A binder for this site on a nuclear transport factor 2 domain-containing protein from Helotiales has to cover a largely helical surface where aromatic and aliphatic side chains lie among charged ones. The chemical problem is to bury the nonpolar patches while leaving the neighbouring charges with water or a suitable partner.

Target sequence: MGVPKDTTRNATEAFVLEFHATADSLTTDGLEKFYGKNAILRFGNEEEVKGVDGIRKFFEGVFPLLKSMKHELVDVDRIGNKIYQSVFITYVVKDDPEEREIKIPVLGKMFLIQDGEEEGKMSRFEVFANPSEVFARIEDVLNMA

Starting minibinder: MRFSVASVAYFLGQQGFSAEERRELLREVVREFKGTDASTAEAIRYARRLVRRAKRRRRRRRR

Predicted complex (target, then binder):
């Protein structure tokens, strides 16, 4: 279902909120509603992940390490075929006996496909974030006996 | 300098194991390098050895 041709703030916000809700489900179902077949994901400082199938595998590796993830949209702007979204994401690591909530600020930059059958889906998604606290806690929990 | 847990998890996600198996393999990697300054490349090399071992055990059980 890509972004509608309507570029108003309401339509852009709706697309972004649906994308966040899909991610917050901690499943990889429905990725094709948002990512083009050949989309590229760049998450933080990780190497680029190419193709929606690769992106699915990336999240399949990470989502099971989390108990919950919740996006809170702070601001969204669309400039041409790019969407900038400022969010906070609150994570809880799976099996963390403290159920510590880890809240980090994140900026996402979506590059939208401009024509064809995948118009309105992402050709590229860049995530600017420092997830080190989340992964440090994952490591701590994995080391618990 | 410290290895990326995300990169190792991504590598393991490509190997055809269940989520529980991937979590256990990741735990082995994290424990192997606890207290060290191991690189992501070192951690992935170790994870690759674990994957090969796990796949051999699967074939043995199927026989």
């Amino acid at each position: 279902m890509g972004v509608p041709k309507d570029t108003t703030r309401n339509a852009t916000e709706a697309f972004v909120l649906e994308f966040h809700a899909t991610a917050d489900s901690l499943t990889t179902d429905g990725l094709e509603k948002f990512y083009g077949k050949n989309a590229i994901l760049r998450f933080g400082n990780e190497e680029e992940v190419k193709g929606v199938d690769g992106i699915r595998k990336f999240f399949e590796g990470v989502f099971p390490l989390l108990k919950s993830m919740k996006h809170e949209l702070v601001d969204v702007d669309r400039i041409g075929n790019k969407i900038y979204q400022s969010v906070f994401i609150t994570y809880v690591v799976k099996d963390d006996p403290e159920e510590r909530e880890i809240k980090i600020p994140v900026l996402g930059k979506m590059f939208l496909i401009q024509d064809g059958e995948e118009e309105g889906k992402m050709s590229r998604f860049e995530v600017f974030a420092n997830p080190s606290e989340v992964f440090a806690r994952i490591e701590d929990v994995l080391n618990m006996a | 300098m410290r290895f990326s847990v995300a990169s190792v998890a991504y590598f393991l996600g490509q190997q055809g194991f269940s989520a529980e198996e991937r979590r256990e393999l990741l735990r082995e990697v994290v424990r192997e390098f606890k207290g060290t300054d191991a690189s992501t490349a070192e951690a992935i090399r170790y994870a690759r050895r674990l994957v090969r071992r796990a796949k051999r055990r699967r074939r043995r059980r199927r026989r």

Nothing here was measured: structures and binding effects alike are computational predictions.

At the start, the binder's first helix meets the target around Phe58 and Phe135, and its second helix runs across Pro64, Leu65 and Leu142. Each candidate is compared with the parent sequence, meaning the best design up to that point.

R31A is expected to leave affinity about the same. Binder Arg31, in the second helix, only grazes the target's tail from Leu142 to Ala145, so it probably contributes little. The alanine variant cannot be placed reliably on the target, which leaves its contacts unknown, and the swap is not kept.

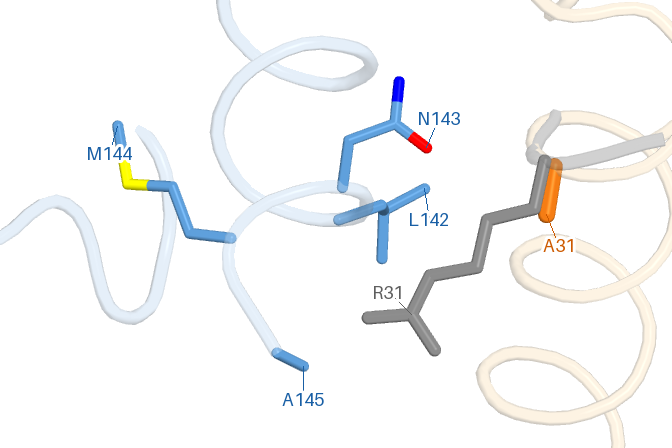
R31A near target Leu142, Asn143, Met144 and Ala145, with the old side chain in gray, the new one in orange and target residues in blue. Here and below, any dashes link polar atoms that lie close in one sampled model; the description keeps to bonds found in a majority of the models.

Y10W is expected to reduce affinity. In the first helix, Tyr10 rests against target Val49, Lys57 and Phe58. The larger indole may not fit that space, although the variant's binding geometry is too uncertain to show a clash.

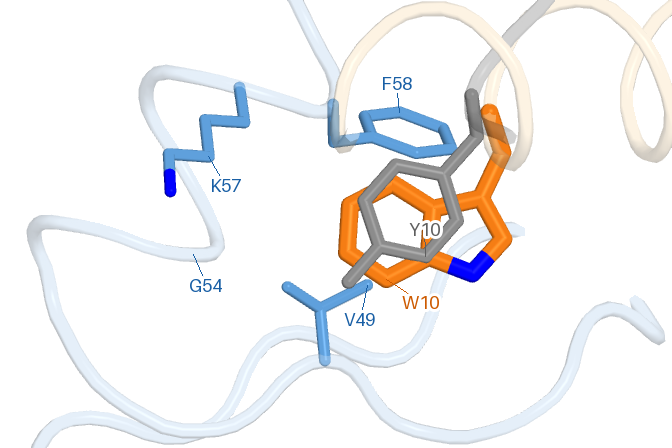
Y10W with target Val49, Gly54, Lys57 and Phe58.

For R2Q/V5R, the expectation is reduced affinity. Arg2, in the binder's opening loop, forms a salt bridge with target Glu139, while Val5 lies against target Phe135. The swaps remove one charge from its partner and put another beside an aromatic patch. Either could be costly, and no dependable model of the complex emerges.

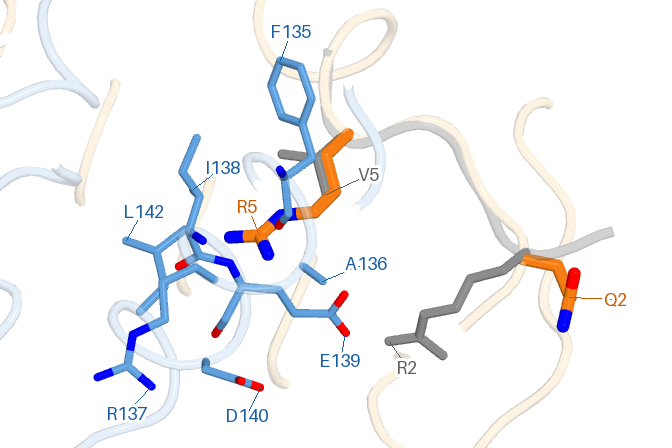
R2Q/V5R laid onto the parent's pose, with target residues including Phe135, Ile138 and Glu139.

E24D should make little difference to predicted affinity. Neither glutamate nor the shorter aspartate at this second-helix position keeps a lasting contact with the target. Binder Arg23 picks up a contact with target Leu65, to no evident benefit, and the parent sequence stands.

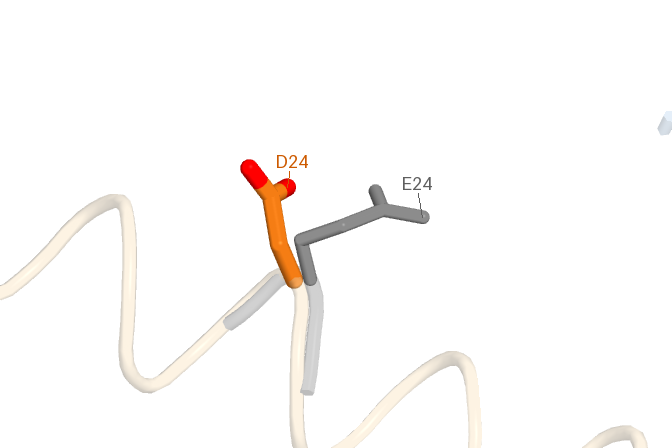
E24D, with no target residue close enough to be drawn.

With S7A, affinity is expected to hold roughly steady. Ser7 in the first helix hydrogen-bonds to target Glu46, which alanine merely brushes. The bond appears dispensable, perhaps because water can replace it, but the swap gains nothing and is dropped.

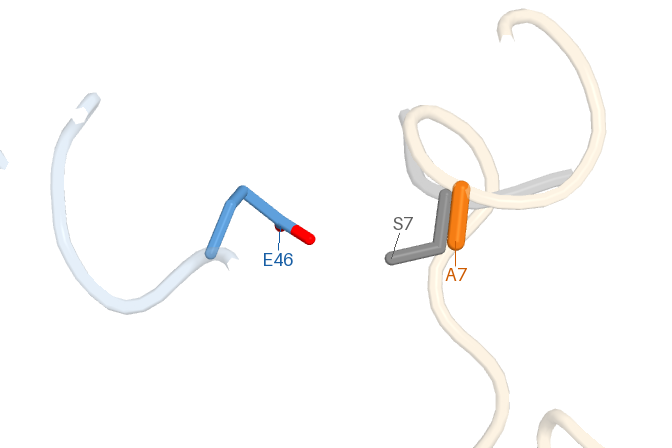
S7A beside target Glu46.

The pair S4D/A19G is expected to reduce affinity. Ser4, just ahead of the first helix, also hydrogen-bonds to target Glu46, and aspartate would bring like charges together. Glycine removes the methyl group that Ala19 sets against target Pro64 and may loosen the second helix. Both explanations are tentative, since the swaps come together and the variant's placement is uncertain.

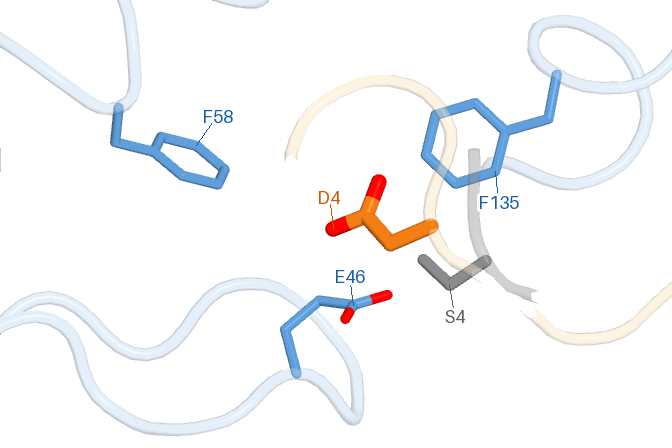
S4D with target Glu46, Phe58 and Phe135.

Y10F/R31K leaves expected affinity essentially unchanged. Without the hydroxyl, the ring at binder position 10 keeps target Phe58 but trades Val49 and Lys57 for Glu46, Val62 and Phe135. Lys31 stays at the fringe, near target Leu142 and Asn143. Binder Arg23 gains target Leu65, while Ser4 loses its hydrogen bond to Glu46. These shifts may offset one another, and neither swap is adopted from this candidate.

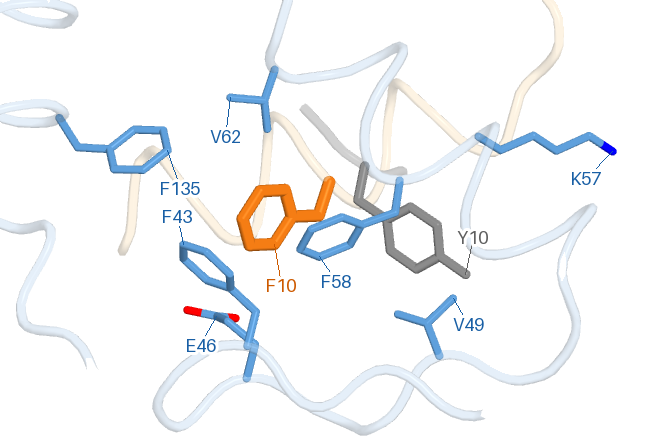
Y10F with target residues including Val49, Lys57, Phe58, Val62 and Phe135.

A6M is expected to enhance affinity. Ala6 in the first helix reaches only target Phe135, whereas methionine extends to Phe43, Glu46, Phe58 and Val62 as well. Its flexible, nonpolar chain seems to fill an aromatic-lined hollow that alanine leaves mostly empty. Although binder Ala19 loses touch with target Pro64, this becomes the parent sequence.

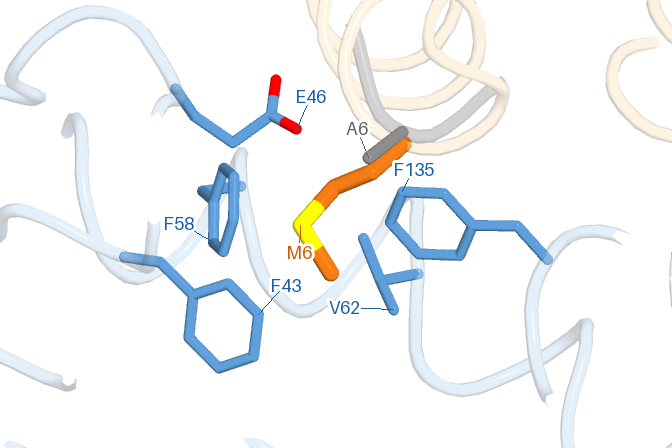
A6M among target Phe43, Glu46, Phe58, Val62 and Phe135.

R23Q is expected to reduce affinity sharply. From the second helix, Arg23 makes a salt bridge with target Asp95 and leans on Leu142. Glutamine is shorter and neutral, so loss of that ion pair is a likely cause, though the variant finds no well-defined binding mode.

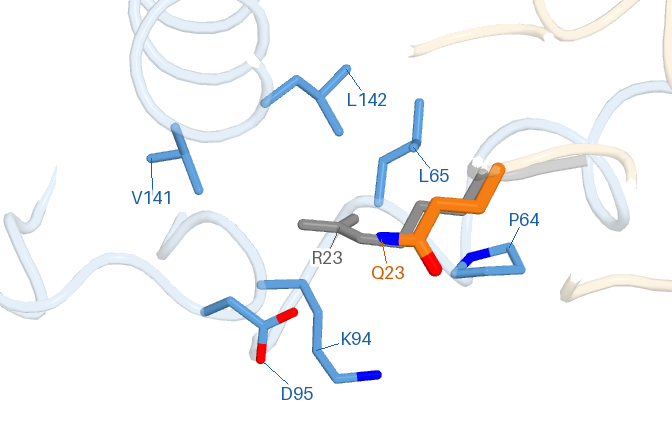
R23Q with target residues including Leu65, Asp95 and Leu142.

The swap M1Q is expected to enhance affinity and is carried forward alongside A6M. Neither residue at the binder's N-terminus engages the target consistently, so the contacts do not explain the gain.

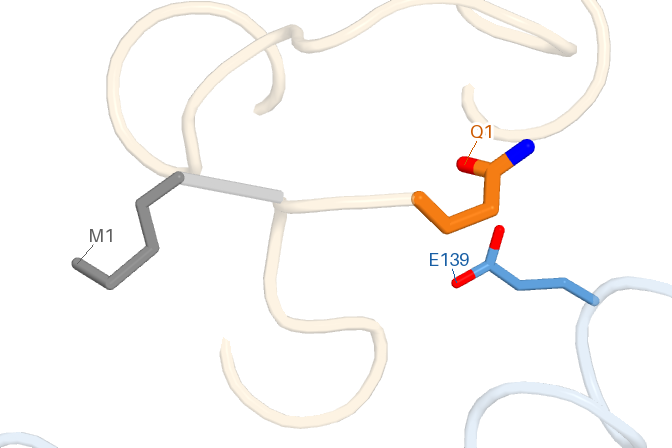
M1Q near target Glu139, with the old binder laid onto the new pose.

A large reduction in affinity is expected from Y10V/L26M. Valine at binder position 10 retains target Phe58 but no longer reaches Val49 or Lys57. In the second helix, Leu26 spans target Leu65 and Leu142, while methionine holds only Leu142. Binder Val5 also loses target Ile138 and Met6 loses Val62, against a new contact between Arg22 and target Glu60. Thinner nonpolar packing under both helices is the likely cause, though the swaps cannot be weighed separately.

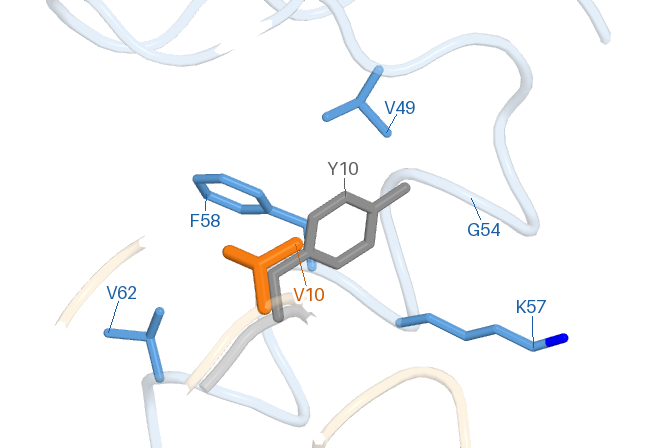
Y10V with target residues including Val49, Lys57 and Phe58.

R27F, too, is expected to reduce affinity greatly. Arg27 in the second helix lies along target Leu142 and hydrogen-bonds to its backbone. Phenylalanine offers nonpolar surface but no side-chain donor, which suggests that the bond, or arginine's flexible reach, matters here. Where the variant would sit is unclear.

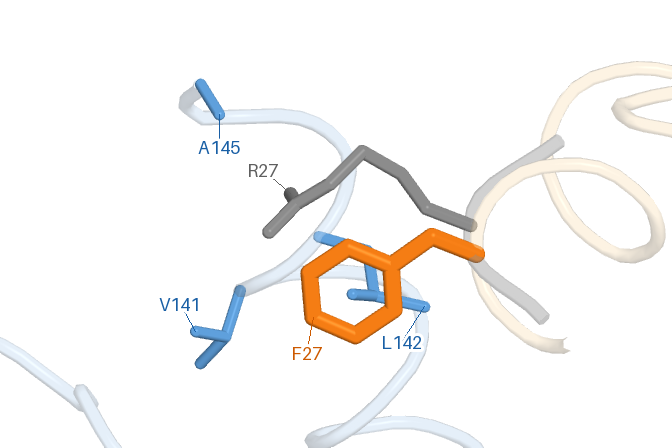
R27F beside target Val141, Leu142 and Ala145.

R22Q is expected to reduce affinity. Both arginine and glutamine at this second-helix position hydrogen-bond to the backbone of target Glu60. Elsewhere, binder Val5 loses target Ile138, while Gln14 gains contact with Lys57 and Arg23 presses against Asp95. The contacts give no clear cause, though losing a positive charge near Glu60 may contribute.

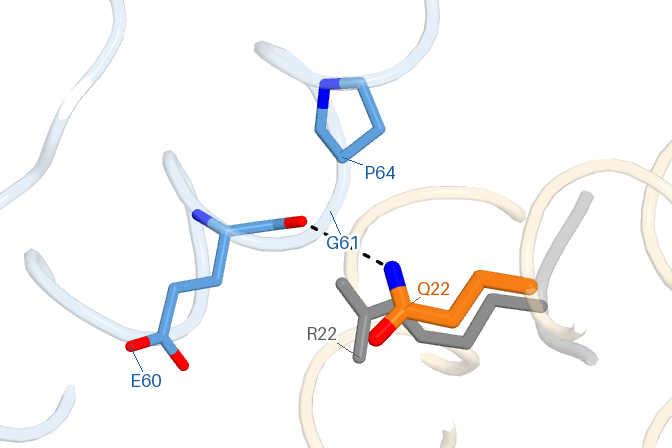
R22Q with target Glu60, Gly61 and Pro64.

For Q1N/R23W, affinity is expected to fall steeply, and the complex cannot be modelled with any certainty. Binder Gln1 has no persistent target contact to lose, but tryptophan cannot reproduce the salt bridge from Arg23 to target Asp95. Together with R23Q, this points to a need for arginine's charge and reach, although an effect of Q1N cannot be excluded.

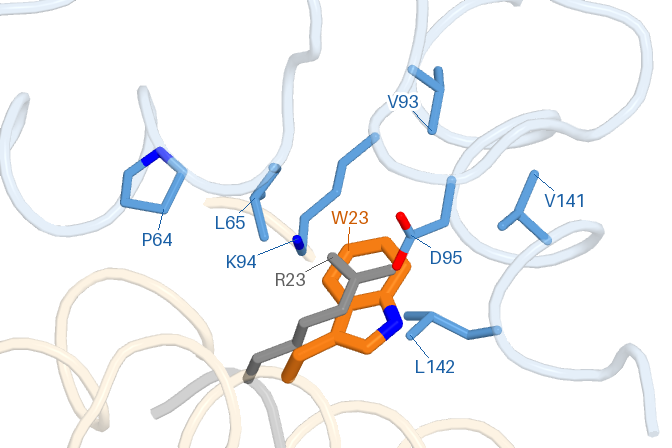
R23W with target residues including Leu65, Asp95 and Leu142.

Y10F/G13A is expected to enhance affinity greatly. Here Phe10 keeps tyrosine's contacts with target Val49, Lys57 and Phe58. Further along the first helix, Gly13 only skims target Lys57, and alanine adds a light touch on Gly61. Binder Ala9 now meets Gly61 and Ser4 meets Phe135, while Ser7 gives up its hydrogen bond to Glu46. Alanine may stiffen the helix and help it settle against the target, but G13A is never tried alone, and the earlier Y10F came with a different partner and parent. The credit belongs to the pair, and both swaps join the parent sequence.

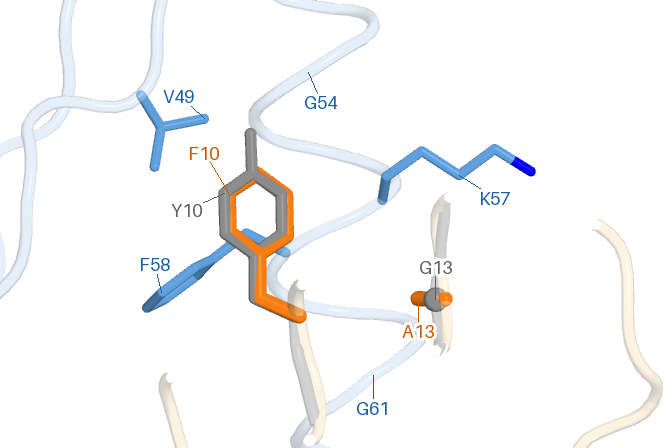
Y10F/G13A with target Val49, Gly54, Lys57, Phe58 and Gly61.

V5L/M6R is expected to reduce affinity. Binder Leu5 keeps valine's contacts with target Phe135 and Ile138 and adds Glu139. Arg6 retains most of methionine's neighbours but loses target Val62, while binder Ser4 loses Phe135 and Gln14 gains Lys57. Burying a charge among aromatic rings is a plausible cost, even with Glu46 nearby, though leucine may share the responsibility.

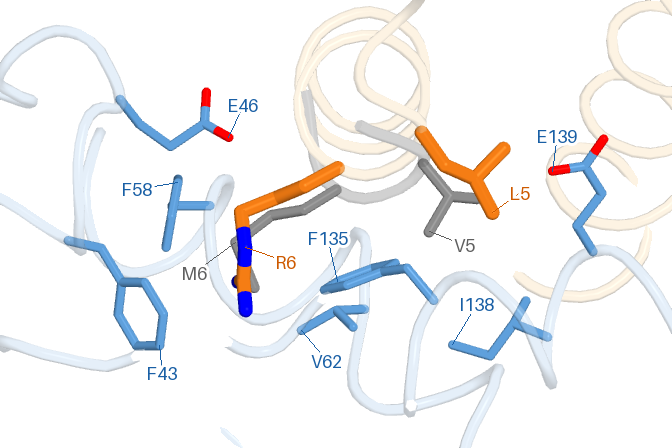
V5L/M6R with target residues including Phe43, Glu46, Phe58, Val62, Phe135 and Ile138.

The best design overall carries M1Q/A6M/Y10F/G13A. Its interface is modelled with confidence, and its predicted affinity is far above that of the starting minibinder.

Final sequence: QRFSVMSVAFFLAQQGFSAEERRELLREVVREFKGTDASTAEAIRYARRLVRRAKRRRRRRRR

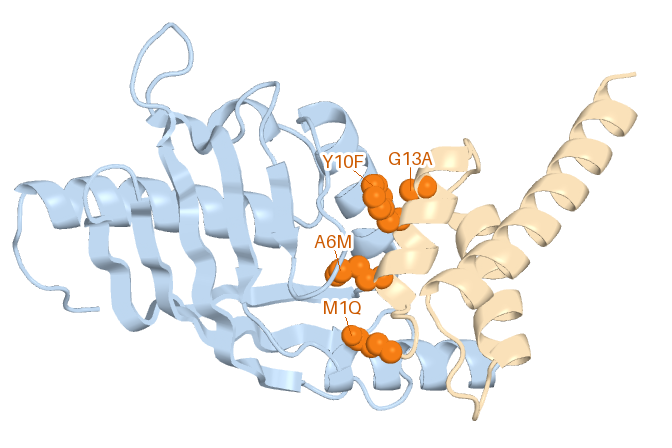
The final complex, with the target in pale blue, the binder in pale orange and side chains that differ from the start as orange spheres.

The predictions favor a binder whose first helix fills the target's nonpolar surface closely. Methionine suits position 6, in the hollow lined by target Phe43, Phe58, Val62 and Phe135, with Val5 alongside on Phe135 and Ile138. Position 10 suits a single aromatic ring against target Val49, Lys57 and Phe58, best as phenylalanine paired with alanine at 13. Glutamine is preferred to methionine at position 1, for reasons the contacts do not reveal.

On the second helix, the predictions favor arginines: at 23 for target Asp95, at 27 for the Leu142 backbone and at 22 near Glu60. Leu26, bridging target Leu65 and Leu142, is worth keeping, as are Arg2 facing Glu139 and Ser4 facing Glu46, although these were changed only in pairs. Positions 7, 24 and 31 tolerate the swaps tried. The changes to avoid are neutral replacements for the second-helix arginines at 22, 23 and 27 and tryptophan at 10. On the less certain evidence of paired swaps, the same goes for valine at 10, arginine at 5 or 6, and aspartate at 4 with glycine at 19.